The target was an ABM domain-containing protein from Actinomycetes.

Target sequence: MIIEHADITVTAGREAEFEAAFLRGREVVAKSAGFRWARLVRQVESPTSYLLLIGWETLEAHTVGFRESELFPQWRGIVGEFFAVPPTIVHYESDLTPADEG

Starting antibody Fv, with each chain numbered sequentially: VH: EVQLVQSGAEVKKPGASVKVSCKASGYNILSGAIHWVRQAPGQGLEWIGGILPALGKAVYRRKFQGRVTMTADTSTSTVYMELSSLRSEDTAVYYCARGDYPKNALVWGQGTLVTVSS VL: DVQVTQSPSSLSASVGDRVTITCRSSQSLPSIPSVNFISWYLHKPGKAPQLLIYETSNRASGVPDRFSGSGSGTDFTLTISSLQPEDFATYYCMQKWYVLRTFGQGTKVEIK

Here is the predicted structure of the unmutated complex.
Amino acid sequence: MIIEHADITVTAGREAEFEAAFLRGREVVAKSAGFRWARLVRQVESPTSYLLLIGWETLEAHTVGFRESELFPQWRGIVGEFFAVPPTIVHYESDLTPADEG
Amino acid sequence: EVQLVQSGAEVKKPGASVKVSCKASGYNILSGAIHWVRQAPGQGLEWIGGILPALGKAVYRRKFQGRVTMTADTSTSTVYMELSSLRSEDTAVYYCARGDYPKNALVWGQGTLVTVSS
Amino acid sequence: DVQVTQSPSSLSASVGDRVTITCRSSQSLPSIPSVNFISWYLHKPGKAPQLLIYETSNRASGVPDRFSGSGSGTDFTLTISSLQPEDFATYYCMQKWYVLRTFGQGTKVEIK
């Protein structure tokens, strides 16, 4: 599994609109083959900054399967207007933390 | 550093085929698309098609459908474009280009001159 | 198919001039407001094309400030605010629509 890490800066004053838009946009991304989960969190130190984490089965599920599909422009059409600057995106390998089976 | 290095110039006769290679270094060809674009003398850039190795498929511009085949060899990080039934109007510089993820743009190889003459 | 038309086909200019090149998309695919994947390239004979602008208005790394992009809907513009000797080249816009790529026919910028 691969974790997409997207740093998103939202235009000041449009945070609530972006948050609502993300919920709609998540439904689009979730249709993509290999999508596992998505989490959006807001930065405490800079409230216009958000971290978007998306779990993908493989790197290529994101970078090819999603990004070269018709779902990608639909996603960008929902959330893209809120970006103050282009998002910074990197990927991480699987979570190294052992699961607790309590 | 990411680089796309293409095979050398080719001279072919009409009716023949040509196979141009594009070797990627510093870039996993499974992680994106590789596109092929050509420029005939005095003409603009023309997209031929693209290969998506991770999905096991290629998409070709309709004009080239049936004459072009794109393949990938992940063990050597190399993609190929083969153009068959060559005509004089296929004389061009052929470029491979990778997606410049996440910018939705292209980063180009150095080009390969293919000359088709009798 | 989506078609992309550049204007002008060529122009002559002097060092220091402001140059504007336009690119118009045909919208034969469904229109998606606020989503236009337009990029601009500089191309010199014997060299690979060089990315200048991505996603309408963002400069690629290492591209000088004199290059800027703008536009919306179907109409897009590349501007060179003060032309330099190294800027004499052919310029192309490209539209991305998922896997499809469509180039404008190019604009040759020549020294006067």

Every structure and every change in binding described here was computed rather than measured.

Swapping in heavy G32A and heavy A33I left the Fv a much weaker predicted binder. In the starting design, these CDR-H1 residues did little directly: the glycine grazed target T63 and V64, and the alanine had no consistent partner. The candidate could not be placed reliably on the target. Added bulk so near a helix may have crowded the interface, though neither substitution was tested alone. The starting design remained the template, the best design so far and the basis for the next candidate.

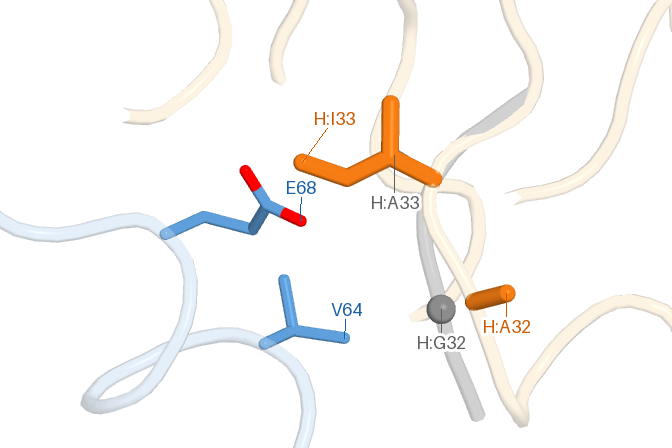
Heavy G32A and A33I overlaid on the earlier pose near target V64 and E68, with old side chains gray, new ones orange and target residues blue. In every panel, a dashed line is a polar contact in that particular model; the discussion ignores those that don't recur across predictions.

What light V35L and light K96H did together was reduce predicted binding. Light V35 in CDR-L1 had rested against target P73 and R76, while light K96 in CDR-L3 had hydrogen-bonded to the backbone of target R67 and formed a salt bridge with target E68. Histidine is shorter than lysine and mostly neutral, so it probably could not do the same work, but no dependable structure emerged to confirm this. The template stood.

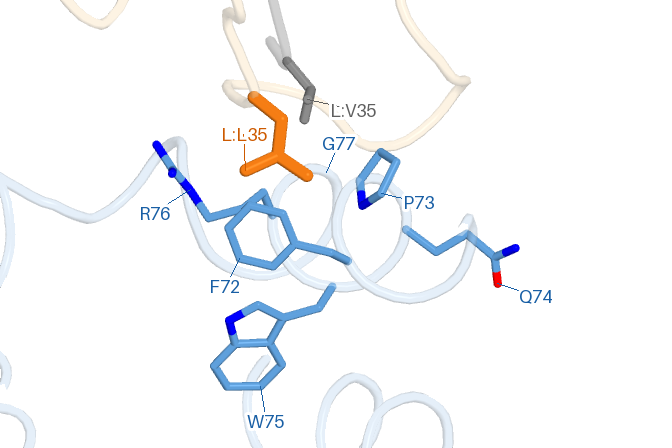
Light V35L overlaid on the earlier pose beside target residues F72 to G77.

The candidate with heavy L30K and heavy G32S lost predicted affinity. In CDR-H1, heavy L30 had leaned on target E60, and heavy G32 had skimmed target T63 and V64. A lysine might seem a natural partner for that glutamate, but the complex was too uncertain to show any pairing, and the serine could have carried its own cost. Both substitutions were dropped.

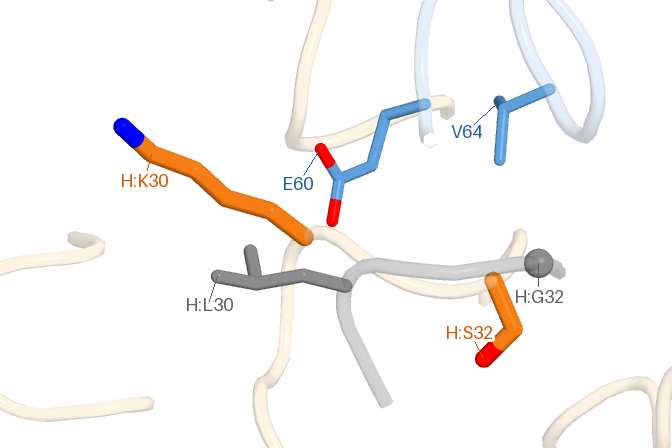
Heavy L30K and G32S with target E60 and V64.

The computed outcome of heavy Y101R was a large loss of binding. This CDR-H3 tyrosine had lain against target H62, T63, R67 and H91, and had hydrogen-bonded to H91. The arginine candidate had no clear placement. Losing the aromatic ring and bringing a positive charge near target R67 were both plausible causes. The template kept its tyrosine.

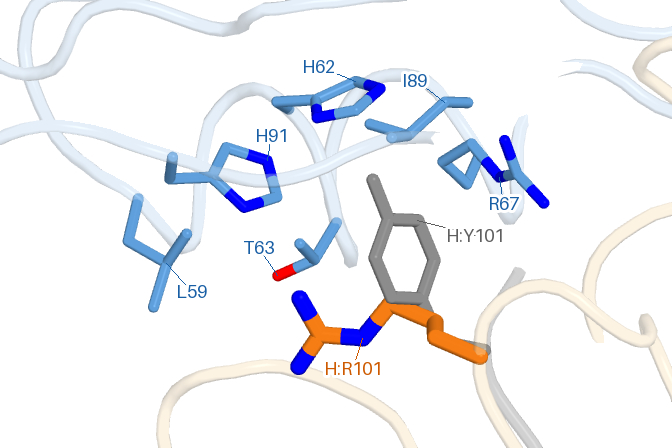
Heavy Y101R overlaid on the earlier pose among target H62, T63, R67 and H91.

Light V35P produced tighter predicted binding. The proline kept the valine's contacts with target P73 and R76 and also reached target G77. Because its ring restricts the backbone, it may have steadied CDR-L1 in a shape suited to this end of the target helix. This candidate became the template.

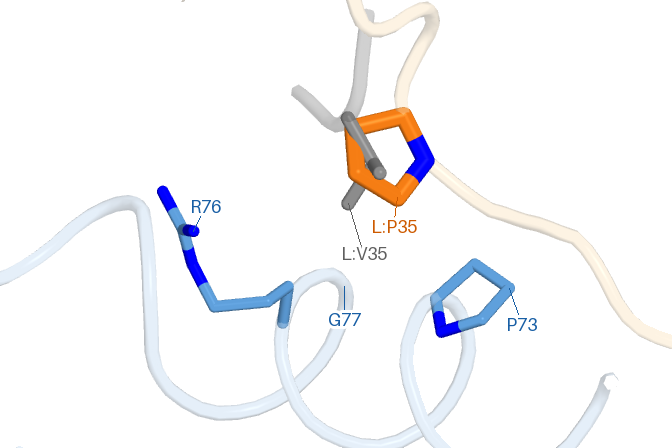
Light V35P with target P73, R76 and G77.

Swapping in heavy L55Y made the Fv a far weaker binder in the prediction. The CDR-H2 leucine had formed a hydrophobic contact with target V64, and with tyrosine no trustworthy complex was found. The longer, rigid ring with its polar tip probably fitted poorly where leucine had sat. The substitution was discarded.

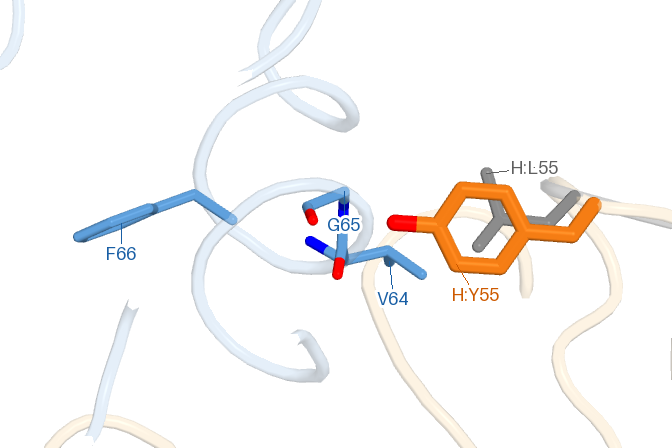
Heavy L55Y overlaid on the earlier pose near target V64, G65 and F66.

What heavy L55Y did alongside heavy A58T was sharply reduce modelled binding. Heavy A58, also in CDR-H2, had made no lasting contact with the target, and the candidate's position was unresolved. Threonine evidently did not make up for replacing the leucine beside target V64, so the template was unchanged.

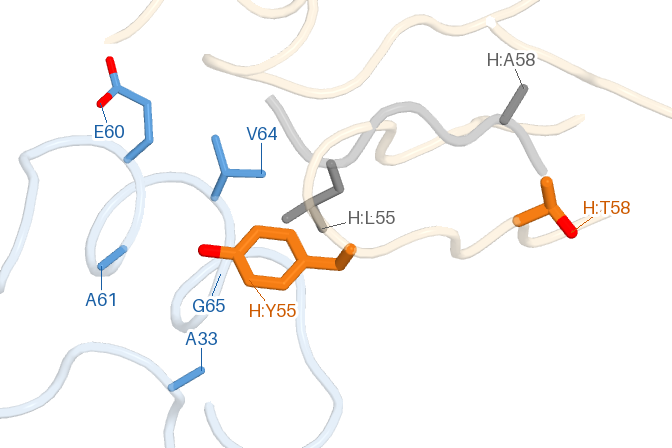
Heavy L55Y and A58T with target E60, A61, V64 and G65.

The candidate combining heavy S31N, heavy P102Q and light Y98A gained predicted affinity. In CDR-H1, heavy N31 preserved the backbone hydrogen bond to target T63 and added contact with target L59. In CDR-H3, heavy P102 had made a backbone hydrogen bond to target R67, whereas the glutamine, with its long polar side chain, lay against target I89 and bonded to its backbone. In CDR-L3, light A98 still touched target S69 and E70, so that contact did not require a ring.

Neighbouring contacts shifted too. Heavy Y101 took up a backbone hydrogen bond to target R67 but left target H62, light P33 met target G77, and light V99 bonded backbone to backbone with target E68. Heavy N104 lost its hydrogen bond to target R67, and light K96 its salt bridge with target E68. No single substitution could be credited, and all three entered the template.

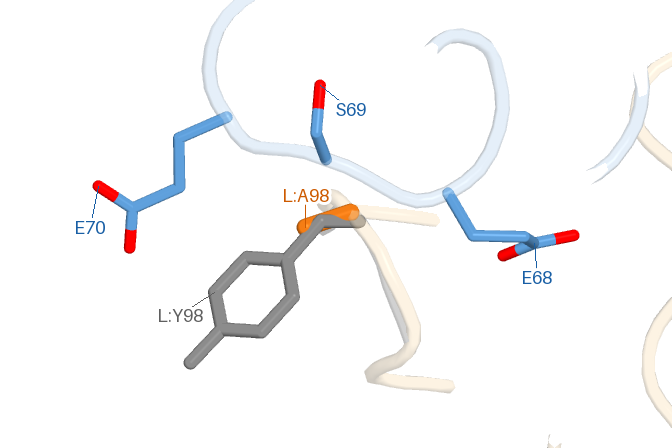
Light Y98A with target E68, S69 and E70.

For heavy L55Y with light L29F, the predicted outcome was a steep loss of binding. Light L29 in CDR-L1 had no regular target partner, while heavy L55 had still rested on target V64. No reliable arrangement was obtained. The tyrosine's earlier showing could account for the loss, leaving the phenylalanine's effect unknown. Neither was kept.

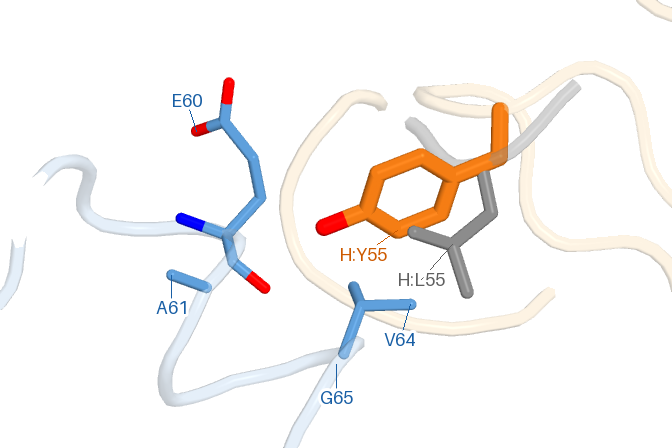
Heavy L55Y overlaid on the earlier pose near target E60, A61, V64 and G65.

Heavy L30D, light P33A and light A98L together produced much weaker computed binding. In the template, heavy L30 had only brushed target E60 and V64, light P33 had touched target G77, and light A98 had sat against target S69 and E70. The new contacts could not be established. Aspartate may have repelled target E60, alanine may have loosened CDR-L1, or leucine may have fitted badly, although light position 98 had once held a larger tyrosine. The template stayed as it was.

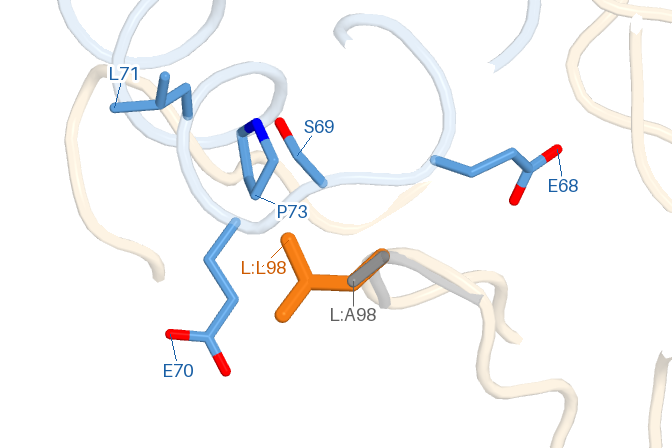
Light A98L overlaid on the earlier pose near target E68, S69 and E70.

Swapping in light F37R, light N58S and light W97L left a far weaker predicted binder. Light F37 in CDR-L1 had nestled against target F72, P73 and R76, light N58 in CDR-L2 against target P86, and light W97 in CDR-L3 against target P73. None of the replacements held a consistent contact. The Fv shifted, also separating heavy Y101 from its packing against target R67 and light P33 from target G77. Aromatic rings sit well on proline, so their removal probably mattered, as might a new positive charge near target R76. All three were set aside.

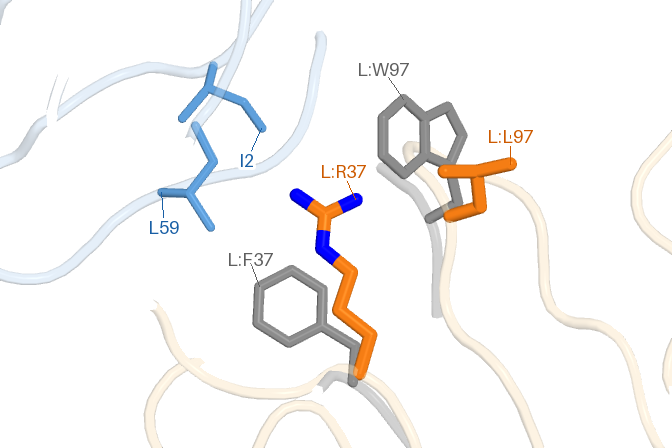
Light F37R and W97L near target I2 and L59, with the old binder overlaid on the new pose.

What heavy L55Y did alone on the updated template was greatly reduce predicted binding. This time the Fv adopted a different pose, with the tyrosine against target F72 and P73 instead of the leucine's partner, target V64. The move suggested that the original arrangement could not accommodate the ring, and it illustrated that new contacts need not mean a better interface. Leucine was retained.

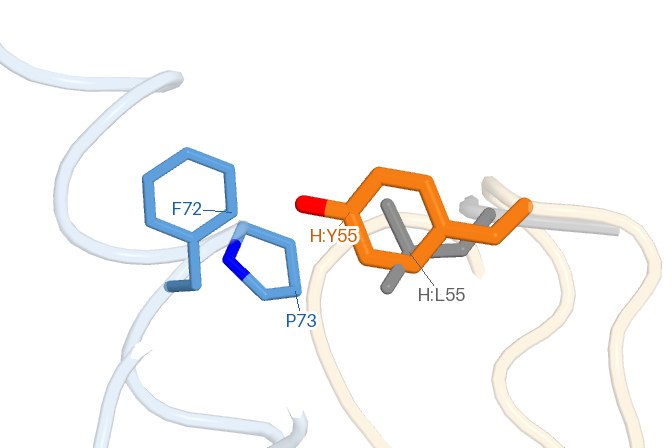
Heavy L55Y near target F72 and P73, with the old binder overlaid on the new pose.

The candidate carrying heavy G32S, heavy L55Y and light P33K lost a great deal of predicted affinity. Heavy G32 had just reached target V64, heavy L55 had pressed against it, and light P33 had met target G77. Without a credible structure, and with the unfavorable tyrosine present, little could be learned about serine or lysine. The template was kept.

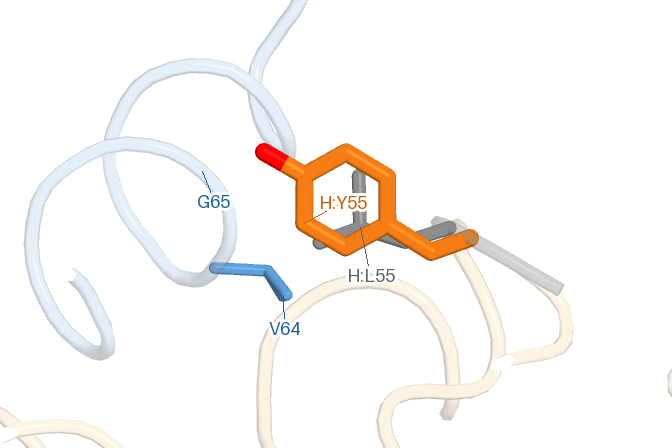
Heavy L55Y overlaid on the earlier pose beside target V64 and G65.

The outcome of heavy G99S with light T56A was an improvement in modelled binding. The CDR-H3 glycine had no stable contact, but serine supplied a small hydroxyl-bearing side chain that hydrogen-bonded to target E68. Light position 56 in CDR-L2 had no persistent partner before or after. The new bond was the likeliest explanation, though an indirect effect of the alanine could not be excluded. Both joined the template.

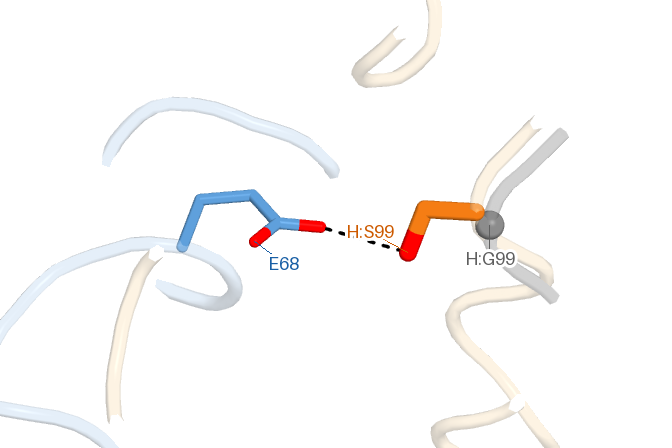
Heavy G99S with target E68.

Heavy L30I, heavy H35F and heavy N104D produced far weaker predicted binding. In CDR-H1, heavy L30 had lightly touched target E60 and V64, as heavy H35 had target E68. Heavy N104 in CDR-H3 had lain against target F72. The candidate's placement was uncertain, but a nonpolar ring beside target E68 or a new charge against target F72 could each have been costly. None was carried forward.

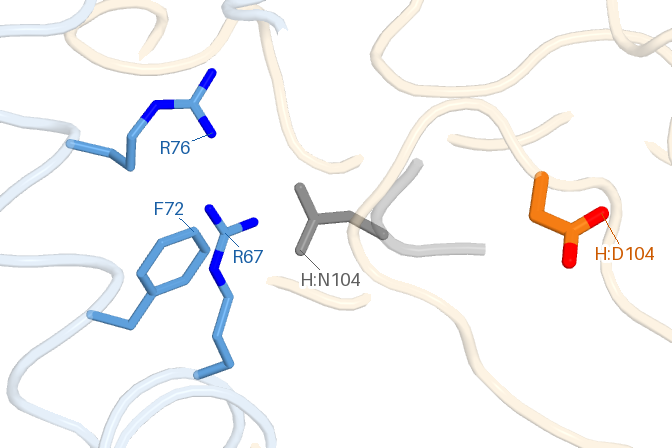
Heavy N104D overlaid on the earlier pose near target R67, F72 and R76.

The best design overall carried heavy S31N, G99S and P102Q with light V35P, T56A and Y98A. It was predicted to bind far better than the starting design, and its interface was modelled with confidence.

Final sequence: VH: EVQLVQSGAEVKKPGASVKVSCKASGYNILNGAIHWVRQAPGQGLEWIGGILPALGKAVYRRKFQGRVTMTADTSTSTVYMELSSLRSEDTAVYYCARSDYQKNALVWGQGTLVTVSS VL: DVQVTQSPSSLSASVGDRVTITCRSSQSLPSIPSPNFISWYLHKPGKAPQLLIYEASNRASGVPDRFSGSGSGTDFTLTISSLQPEDFATYYCMQKWAVLRTFGQGTKVEIK

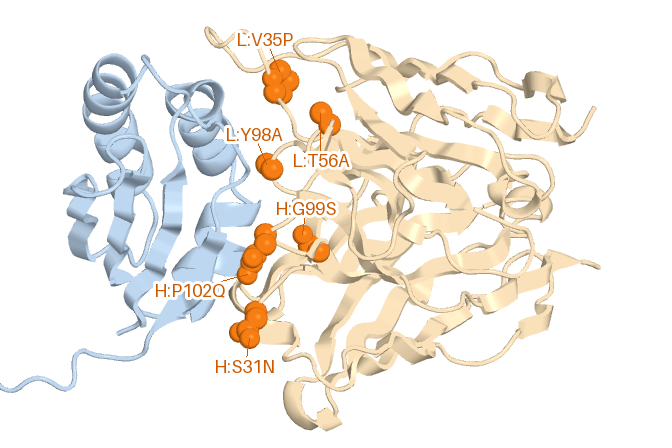
The final complex, with the target pale blue, the binder pale orange and side chains that differ from the start as orange spheres.

The predictions favored a binder covering the target's helical stretch from L59 to R76 and reaching the strand at I89 and H91. The clearest preferences, each from a single substitution, were tyrosine over arginine at heavy 101, leucine over tyrosine at heavy 55, and proline over valine at light 35. That proline was not among the final model's contacts, so its value may have lain in loop shape.

Grouped substitutions and the final model gave less direct support to aromatic light F37 and W97 around target P73, amide-bearing heavy N31 and Q102 at target L59 and I89, and acidic light E55 opposite target R76. Target E68 was met by the hydroxyl of heavy S99, the positive charge of light R101 and the backbone of light V99. Light K96 bonded to the backbone of target R67, and alanine sufficed at light 98. The predictions argued against a bulky ring beside target V64 and against trading interface aromatics for arginine, and more tentatively against enlarging heavy 32 and 33 or putting aspartate near target E60 or F72.